# Fitting a nanobody to a DUF6916 protein

The surface this nanobody covers is a patch of largely hydrophobic strands, bordered by loops that offer asparagine and glutamine for hydrogen bonding. It belongs to a DUF6916 domain-containing protein from Alphaproteobacteria. Every structure and binding outcome here is predicted by computer, and none is measured.

Target sequence: MTDLSTLVLDSFAPHVGTAFVLEHPEVQETFTLVDATALSSHDHPMKKRDPFSLFFHGSRTDIQFNQQILPLKHEVMGELEIFVVPIARNDDGTIRYQAVFN

Starting nanobody: QVQLQESGGGLVQAGGSLRLSCAASGNISSFAAVGWYRQAPGKEREFVAGIYDDNTLYADSVKGRFTISRDNAKNTVYLQMNSLKPEDTAVYYCAANRRYSLVDYWGQGTQVTVSS

Predicted complex (target, then binder):
């Protein structure tokens, strides 16, 4: 399990367009990383890294994951636990998710 | 059986503030993540804000005006709603998940009405 506190925007940027596969005993879903973007700094005395967002699209149109930590596996980055929220439904019926790393 | 109870809704003038609370029967700290959603008449339920530990996320439409927070000692998650607008009028629901669960726990909802 990768330590999320060491990851930065450049850790994910090379992997835009690639699949992050849900590790779940009963449900198959694949999240495609579609964007990785810097966020505006909110000056916060406890901030440990420059903040960034990841955006994922699910592959299914019949499931929406509400706010939760997803156990994902990526061919290069290994196993990650990423907190996501469902921010929109795409035109094709899939869900767009956001994760924020502060 | 876990149940969530929202409170703090009501009628408020535009520009005003409300604080919503979401309390669980049992210990809410057993949930990994909590979110607030809202549904206006004739619209789909939409995400408003979510929290996991110290990580918070907000819909663009409420960013800078709403703040989600968790008080584990009180077993409660809050949604502080400032600078309210008539378009914030909706029934607000809290939802909670256990880790790796596809089953959400939902409250019954609390009405927020913002008058001009």
């Amino acid at each position: 399990m990768t330590d999320l506190s060491t990851l930065v925007l450049d850790s994910f940027a090379p992997h835009v367009g690639t699949a992050f596969v849900l590790e779940h005993p009963e449900v198959q879903e694949t999240f495609t990383l579609v964007d990785a973007t810097a966020l505006s700094s909110h000056d916060h005395p406890m901030k440990k890294r420059d903040p960034f967002s990841l955006f994922f699209h699910g592959s299914r149109t019949d499931i929406q994951f509400n706010q939760q930590i997803l156990p994902l596996k990526h061919e290069v980055m290994g196993e990650l636990e990423i907190f996501v929220v469902p921010i929109a439904r795409n035109d094709d019926g899939t869900i767009r998710y956001q994760a924020v790393f502060n | 059986q876990v149940q969530l109870q929202e409170s703090g809704g009501g009628l408020v003038q535009a520009g005003g503030s409300l604080r919503l609370s979401c309390a669980a029967s049992g210990n809410i700290s057993s949930f990994a993540a909590v979110g607030w959603y809202r549904q206006a008449p004739g619209k789909e339920r939409e995400f408003v804000a979510g929290i996991y530990d110290d990580n918070t996320l907000y819909a663009d439409s409420v960013k800078g005006r709403f703040t989600i927070s968790r008080d584990n000692a009180k077993n409660t998650v809050y949604l502080q709603m400032n600078s309210l607008k008539p378009e914030d009028t909706a029934v607000y629901y809290c939802a909670a998940n256990r880790r790796y669960s596809l089953v959400d726990y939902w409250g019954q909802g609390t009405q927020v009405t913002v008058s001009s």

Residues are numbered sequentially along each chain, not by an antibody scheme. At the start, the binder's CDR2 lies over target Phe83 and its neighbours, while framework residues Tyr37 and Phe47 meet target Pro86. CDR3 reaches target Asn66, Gln67, His24 and Glu81. Each mutant is built on the best design so far, called the template, and compared with it.

1. Pairing p.Leu57Gln with p.Ser101His makes predicted binding stronger. In CDR2, Gln57 keeps leucine's contacts with target Phe83, Val85, Ala99 and Val100, though not Gln98, and nearby binder Asn55 gains a hydrogen bond to the backbone of target Val100. CDR3 position 101 goes from grazing target Gln68 to having no steady partner. The new hydrogen bond may explain the gain, and both mutations enter the template.

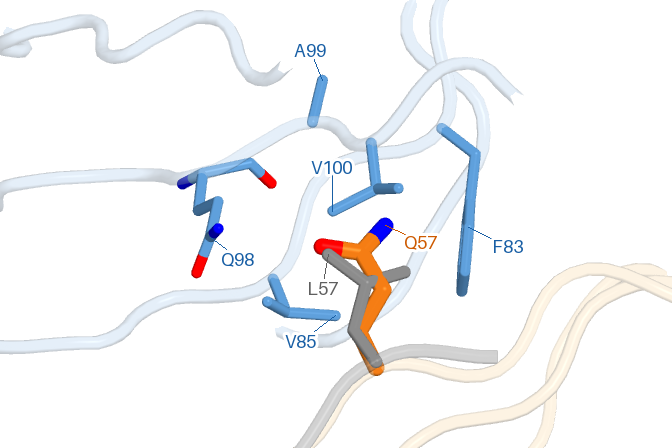
The p.Leu57Gln site, with the old side chain in gray, the new one in orange, and target Phe83, Val85, Gln98, Ala99 and Val100 in blue. Here and below, any dashes link polar atoms that lie close in one sampled model; the discussion ignores those that don't recur across predictions.

2. My prediction is that p.Gly50Asn with p.Asn55Gln weakens binding greatly. Both sit in CDR2. Asn50 presses on target Phe83 and Val85, where glycine only brushed Phe83. The longer Gln55 reaches target Val100 and Asn102 but loses the backbone hydrogen bond, and binder Tyr37 loses its bond to target Asn66. The added bulk may unseat the binder, and the template stays.

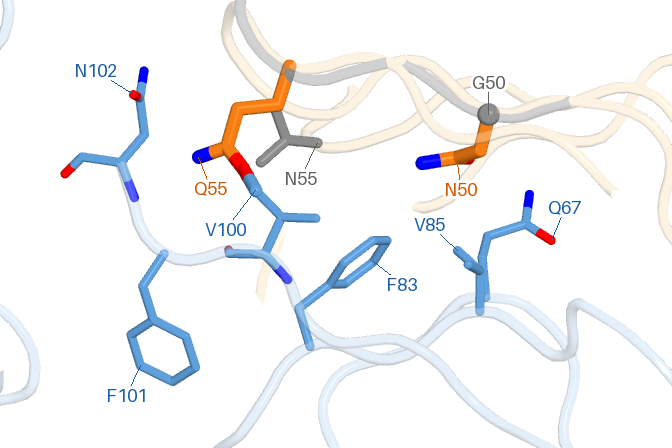
The p.Asn55Gln and p.Gly50Asn sites near target Phe83, Val85, Val100 and Asn102, with the old binder laid onto the new pose.

3. When p.Gln57Trp and p.Arg99His are introduced into the template, modelled binding declines sharply. Trp57 covers much the same strand surface as glutamine, but binder Asn55 loses its hold on target Phe83 and Val100 and bonds to Asn102 instead. In CDR3, His99 trades a salt bridge with target Glu81 for contact with Ile69. Either mutation could be responsible, and neither is kept.

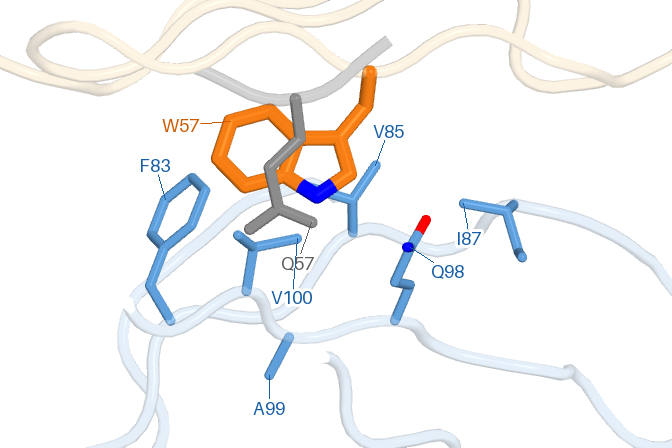
The p.Gln57Trp site with target Phe83, Val85, Ile87, Gln98, Ala99 and Val100.

4. The prediction for p.Ile28Leu with p.Gln57Tyr: roughly affinity-neutral. CDR1 position 28 has no steady target contact either way, and Tyr57 touches the same residues as glutamine. The binder shifts, so that its Phe47 gains target Ile87 while its Tyr37 loses the bond to target Asn66. Gains and losses may cancel, and the template is unchanged.

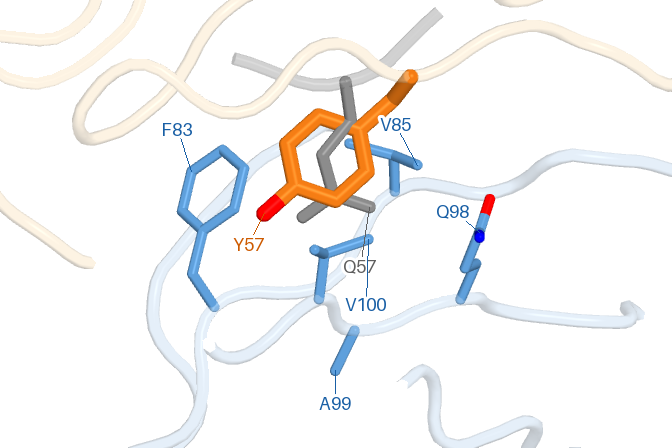
The p.Gln57Tyr site with target Phe83, Val85, Gln98, Ala99 and Val100.

5. Combining p.Gly50Arg and p.Tyr100Arg makes predicted binding much weaker. In the template, binder Gly50 lies just against target Phe83, while CDR3's Tyr100 rests on target Pro71 and hydrogen-bonds to Glu81. The mutant cannot be placed reliably, so its contacts are unknown, and it is dropped. A long, charged side chain plausibly fits poorly where glycine sat.

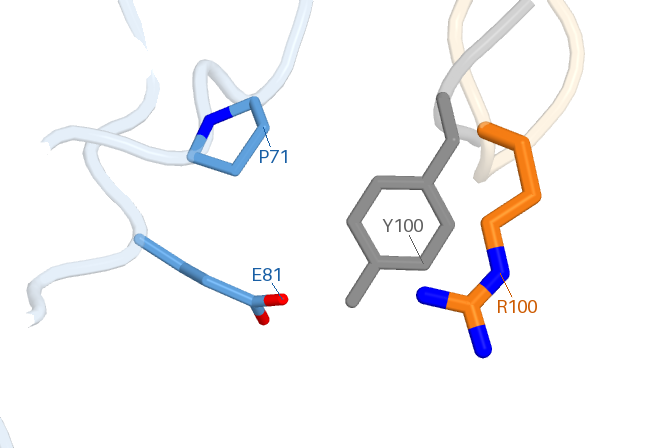
The p.Tyr100Arg site near target Pro71 and Glu81, with the mutant laid onto the template's pose.

6. I expect p.Gly35Asn with p.Arg99Tyr to weaken binding severely. The pair adds a side chain where CDR1's Gly35 skims target Gln67, and removes the charge that paired binder Arg99 with target Glu81. No trustworthy binding arrangement emerges, so crowding near Gln67 is only a possibility. The template stands.

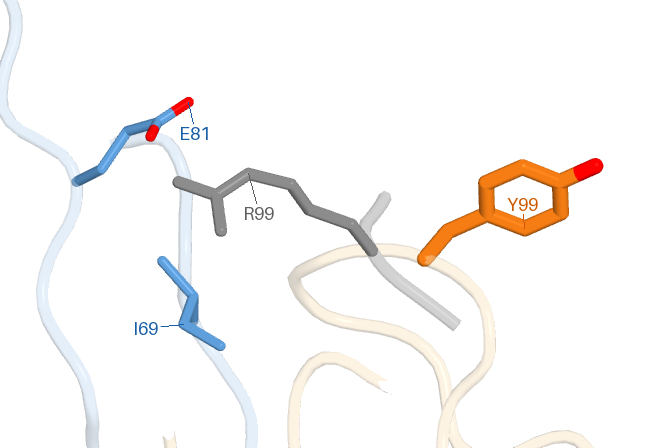
The p.Arg99Tyr site near target Ile69 and Glu81, with the mutant laid onto the template's pose.

7. When p.Asn55Ser and p.Leu102Val are introduced, computed binding declines. Ser55 seems too short to reach the backbone of target Val100, and it hardly meets Phe83. In CDR3, Val102 retains target His24 and Phe65 but loses leucine's contact with Val27. Both mutations give up reach, and both are discarded.

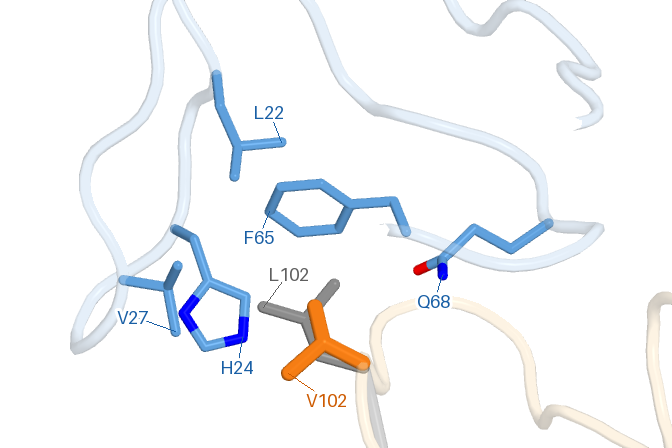
The p.Leu102Val site with target Leu22, His24, Val27, Phe65 and Gln68.

8. The prediction for p.Asn55Ser with p.Ala95Pro: strongly affinity-reducing. In the template, the backbone of CDR3's Ala95 hydrogen-bonds to target Gln67. Proline lacks an amide hydrogen and restricts backbone shape, which may explain why this pair fares worse than the previous Ser55 mutant. There is no dependable model of the complex to confirm that, and the pair is set aside.

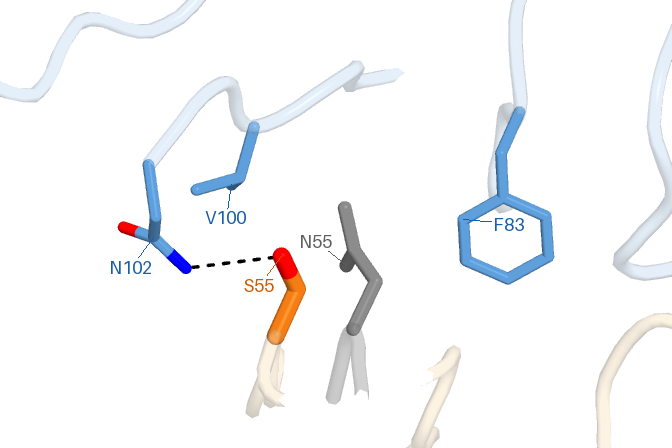
The p.Asn55Ser site with target Phe83, Val100 and Asn102.

9. Together, p.Gly35Lys and p.Ile51Gly make predicted binding weaker. Lys35 turns a faint contact with target Gln67 into a hydrogen bond to its backbone, but the binder shifts and its Tyr37 lets go of target Asn66. CDR2 position 51 only grazes target Phe83 before and after, though glycine could loosen the nanobody's own fold. Neither mutation is carried forward.

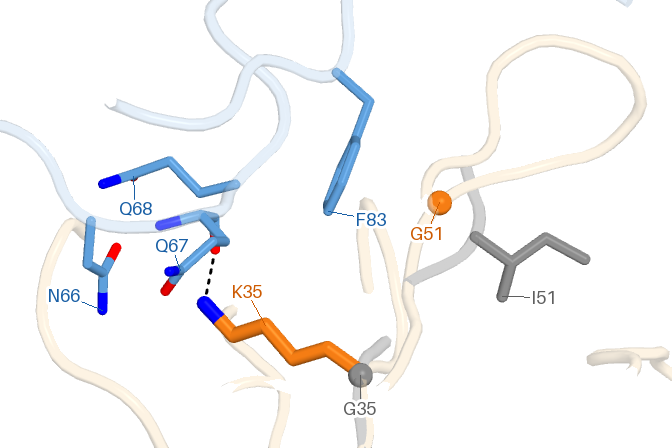
The p.Gly35Lys and p.Ile51Gly sites near target Asn66, Gln67, Gln68 and Phe83, with the old binder laid onto the new pose.

10. My prediction is that p.Ile51Val with p.Asn55Val weakens binding. Binder position 51 remains marginal to the interface. Val55 still leans on target Phe83, but its hydrocarbon side chain cannot hydrogen-bond to the backbone of target Val100. That missing bond is the likeliest cause, and the template is retained.

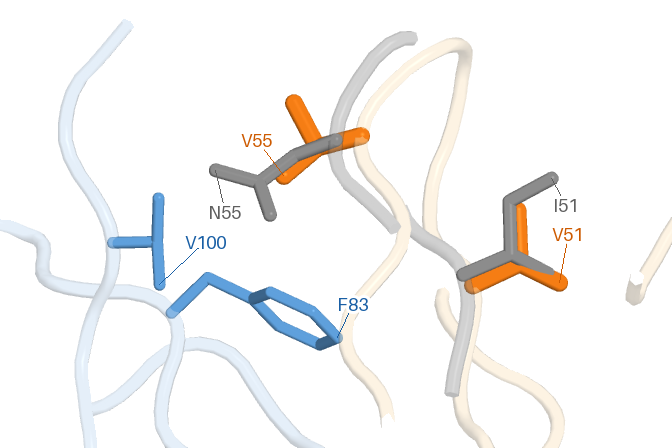
The p.Asn55Val and p.Ile51Val sites with target Phe83 and Val100.

11. When p.Asn55Ala and p.Leu102Tyr are introduced, modelled binding declines. Ala55 touches target Val100 without bonding to it. Tyr102 leaves the patch formed by target His24, Val27 and Phe65, perhaps because the ring is too large, and merely brushes Gln68. The binder shifts as well, and this mutant is not kept.

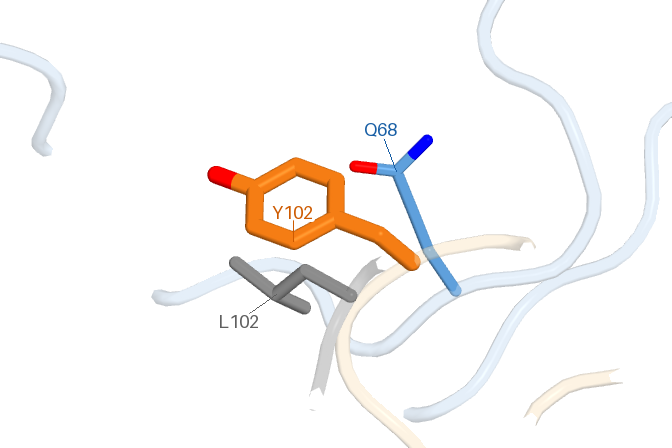
The p.Leu102Tyr site near target Gln68, with the old binder laid onto the new pose.

12. The prediction for p.Ala33Pro with p.Arg99Ala: affinity-enhancing. In CDR1, Pro33 keeps alanine's contacts with target Gln67 and Phe83, adds Gln68 and Ile69, and bonds through its backbone to Gln67. Its compact ring may both fill space and steady the loop. Ala99 only skims target Ile69, so the salt bridge to Glu81 appears dispensable in this setting. Both mutations join the template.

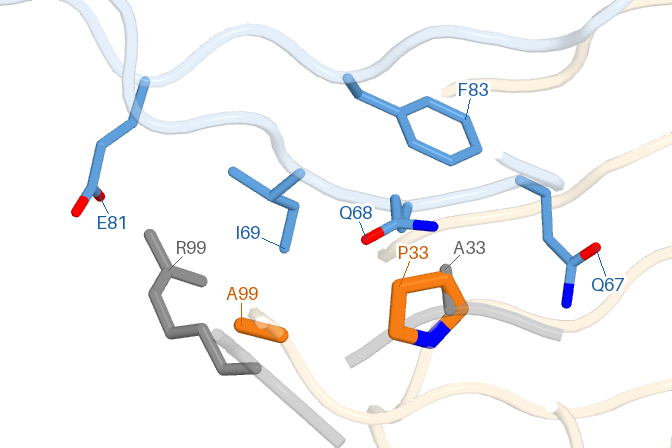
The p.Ala33Pro and p.Arg99Ala sites with target Gln67, Gln68, Ile69, Glu81 and Phe83.

13. Pairing p.Tyr100Ser with p.Leu102Ile makes predicted binding weaker. Binder Tyr100 rests on target Pro71 and bonds through its backbone to His24, whereas serine holds neither. Ile102 loses leucine's contacts with target Val27 and Phe65 and just grazes His24, suggesting that shape matters here as well as hydrophobicity. The template stays.

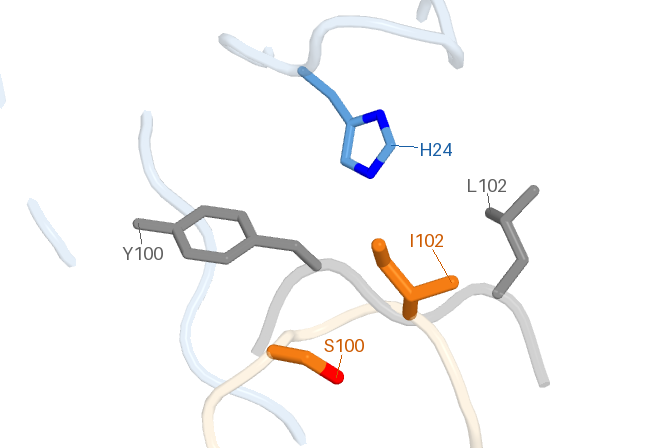
The p.Leu102Ile and p.Tyr100Ser sites near target His24, with the old binder laid onto the new pose.

14. I expect p.Pro33Tyr with p.Asp104Glu to weaken binding greatly. In the template, binder Pro33 fits against target Gln67 through Ile69, and CDR3's Asp104 hydrogen-bonds to target Asn66. Larger residues at both sites may overfill this stretch, although the mutant's placement is too uncertain to show it. Both mutations are dropped.

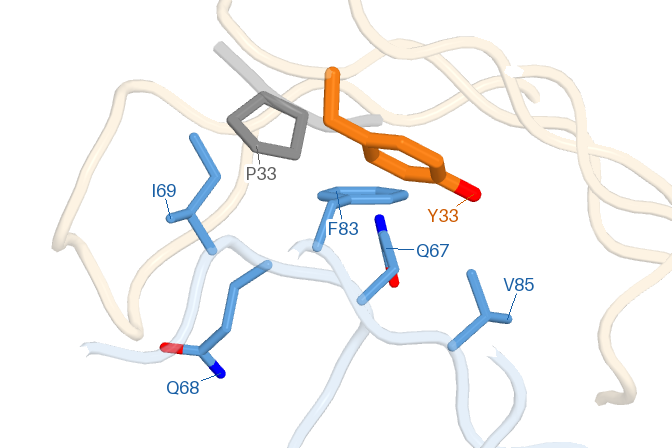
The p.Pro33Tyr site with target Gln67, Gln68, Ile69, Phe83 and Val85.

15. When p.Asp53Asn and p.His101Thr are introduced, predicted binding improves. CDR2 position 53 sheds a negative charge but has no steady target partner in either form. Thr101 gives up histidine's faint touch on target Gln68, and binder Pro33 loses contact with target Phe83. The contacts do not explain the gain, but this mutant becomes the template.

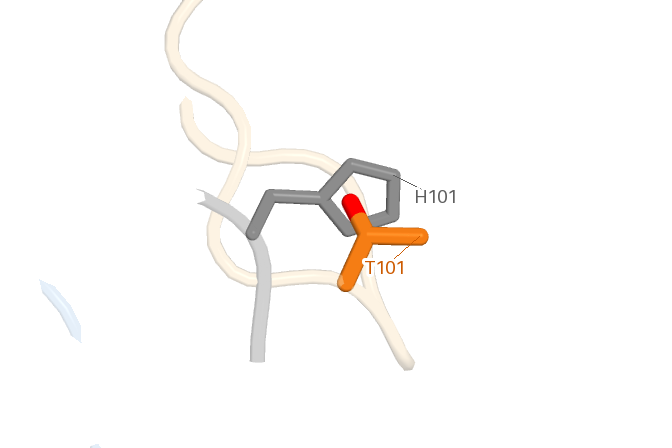
The p.His101Thr site, with no target residue close enough to draw.

16. The prediction for p.Tyr58Arg with p.Leu102Gly: affinity-reducing. Gly102 has no side chain to lay against target His24 and Phe65. In CDR2, Arg58 loses tyrosine's light contact with target Gln98, while neighbouring binder Gln57 loses hydrogen bonds to target Gln98 and the Phe83 backbone. Losses in both loops probably contribute, and the template is unchanged.

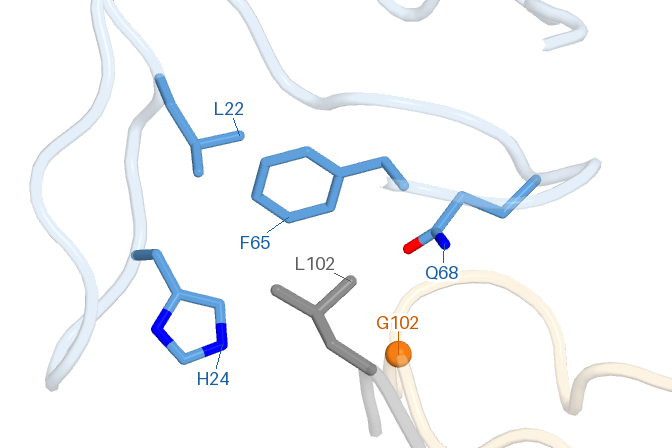
The p.Leu102Gly site with target Leu22, His24, Phe65 and Gln68.

The best design overall is mutant 15, which differs from the start by p.Ala33Pro, p.Asp53Asn, p.Leu57Gln, p.Arg99Ala and p.Ser101Thr. It is predicted to bind far better than the starting nanobody, and its interface is modelled with confidence.

Final sequence: QVQLQESGGGLVQAGGSLRLSCAASGNISSFAPVGWYRQAPGKEREFVAGIYNDNTQYADSVKGRFTISRDNAKNTVYLQMNSLKPEDTAVYYCAANRAYTLVDYWGQGTQVTVSS

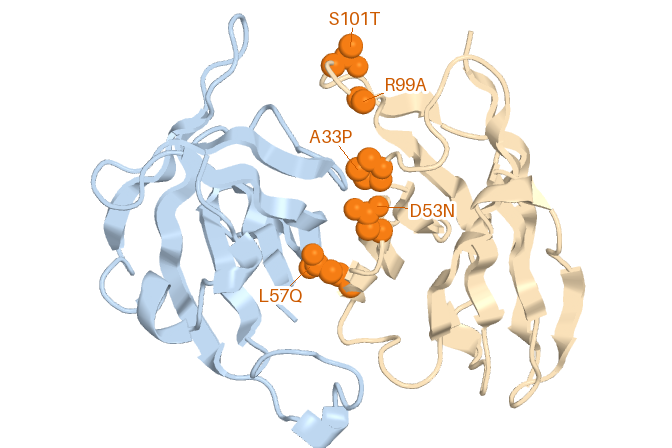
The whole final complex, with the target in pale blue, the binder in pale orange, and side chains that differ from the start as orange spheres.

What does this target want from a binder? Because the mutations come in pairs, preferences at single positions are inferences. Around target Asn66 and Gln67, the predictions favor hydrogen bonds from binder Tyr37 and Asp104 and from the backbones of Ala95 and a compact Pro33. Over the target's hydrophobic strands, the favored design keeps aromatic Phe47 and Tyr52, with binder Glu44 forming a salt bridge to target Arg89.

In CDR2, the predictions favor asparagine at 55, sized to bond to the backbone of target Val100, and glutamine at 57, where tyrosine also seems tolerated. In CDR3, they favor leucine at 102 against target His24 and Phe65. Binder Tyr100 also seems worth keeping, although it is not among the final design's main contacts, while position 99 needs no charge. The changes to avoid, on these predictions, are larger residues at binder Gly35 and Gly50, proline at 95, extra bulk at 33 and 104 together, and replacements for Asn55 or Leu102, even close chemical relatives.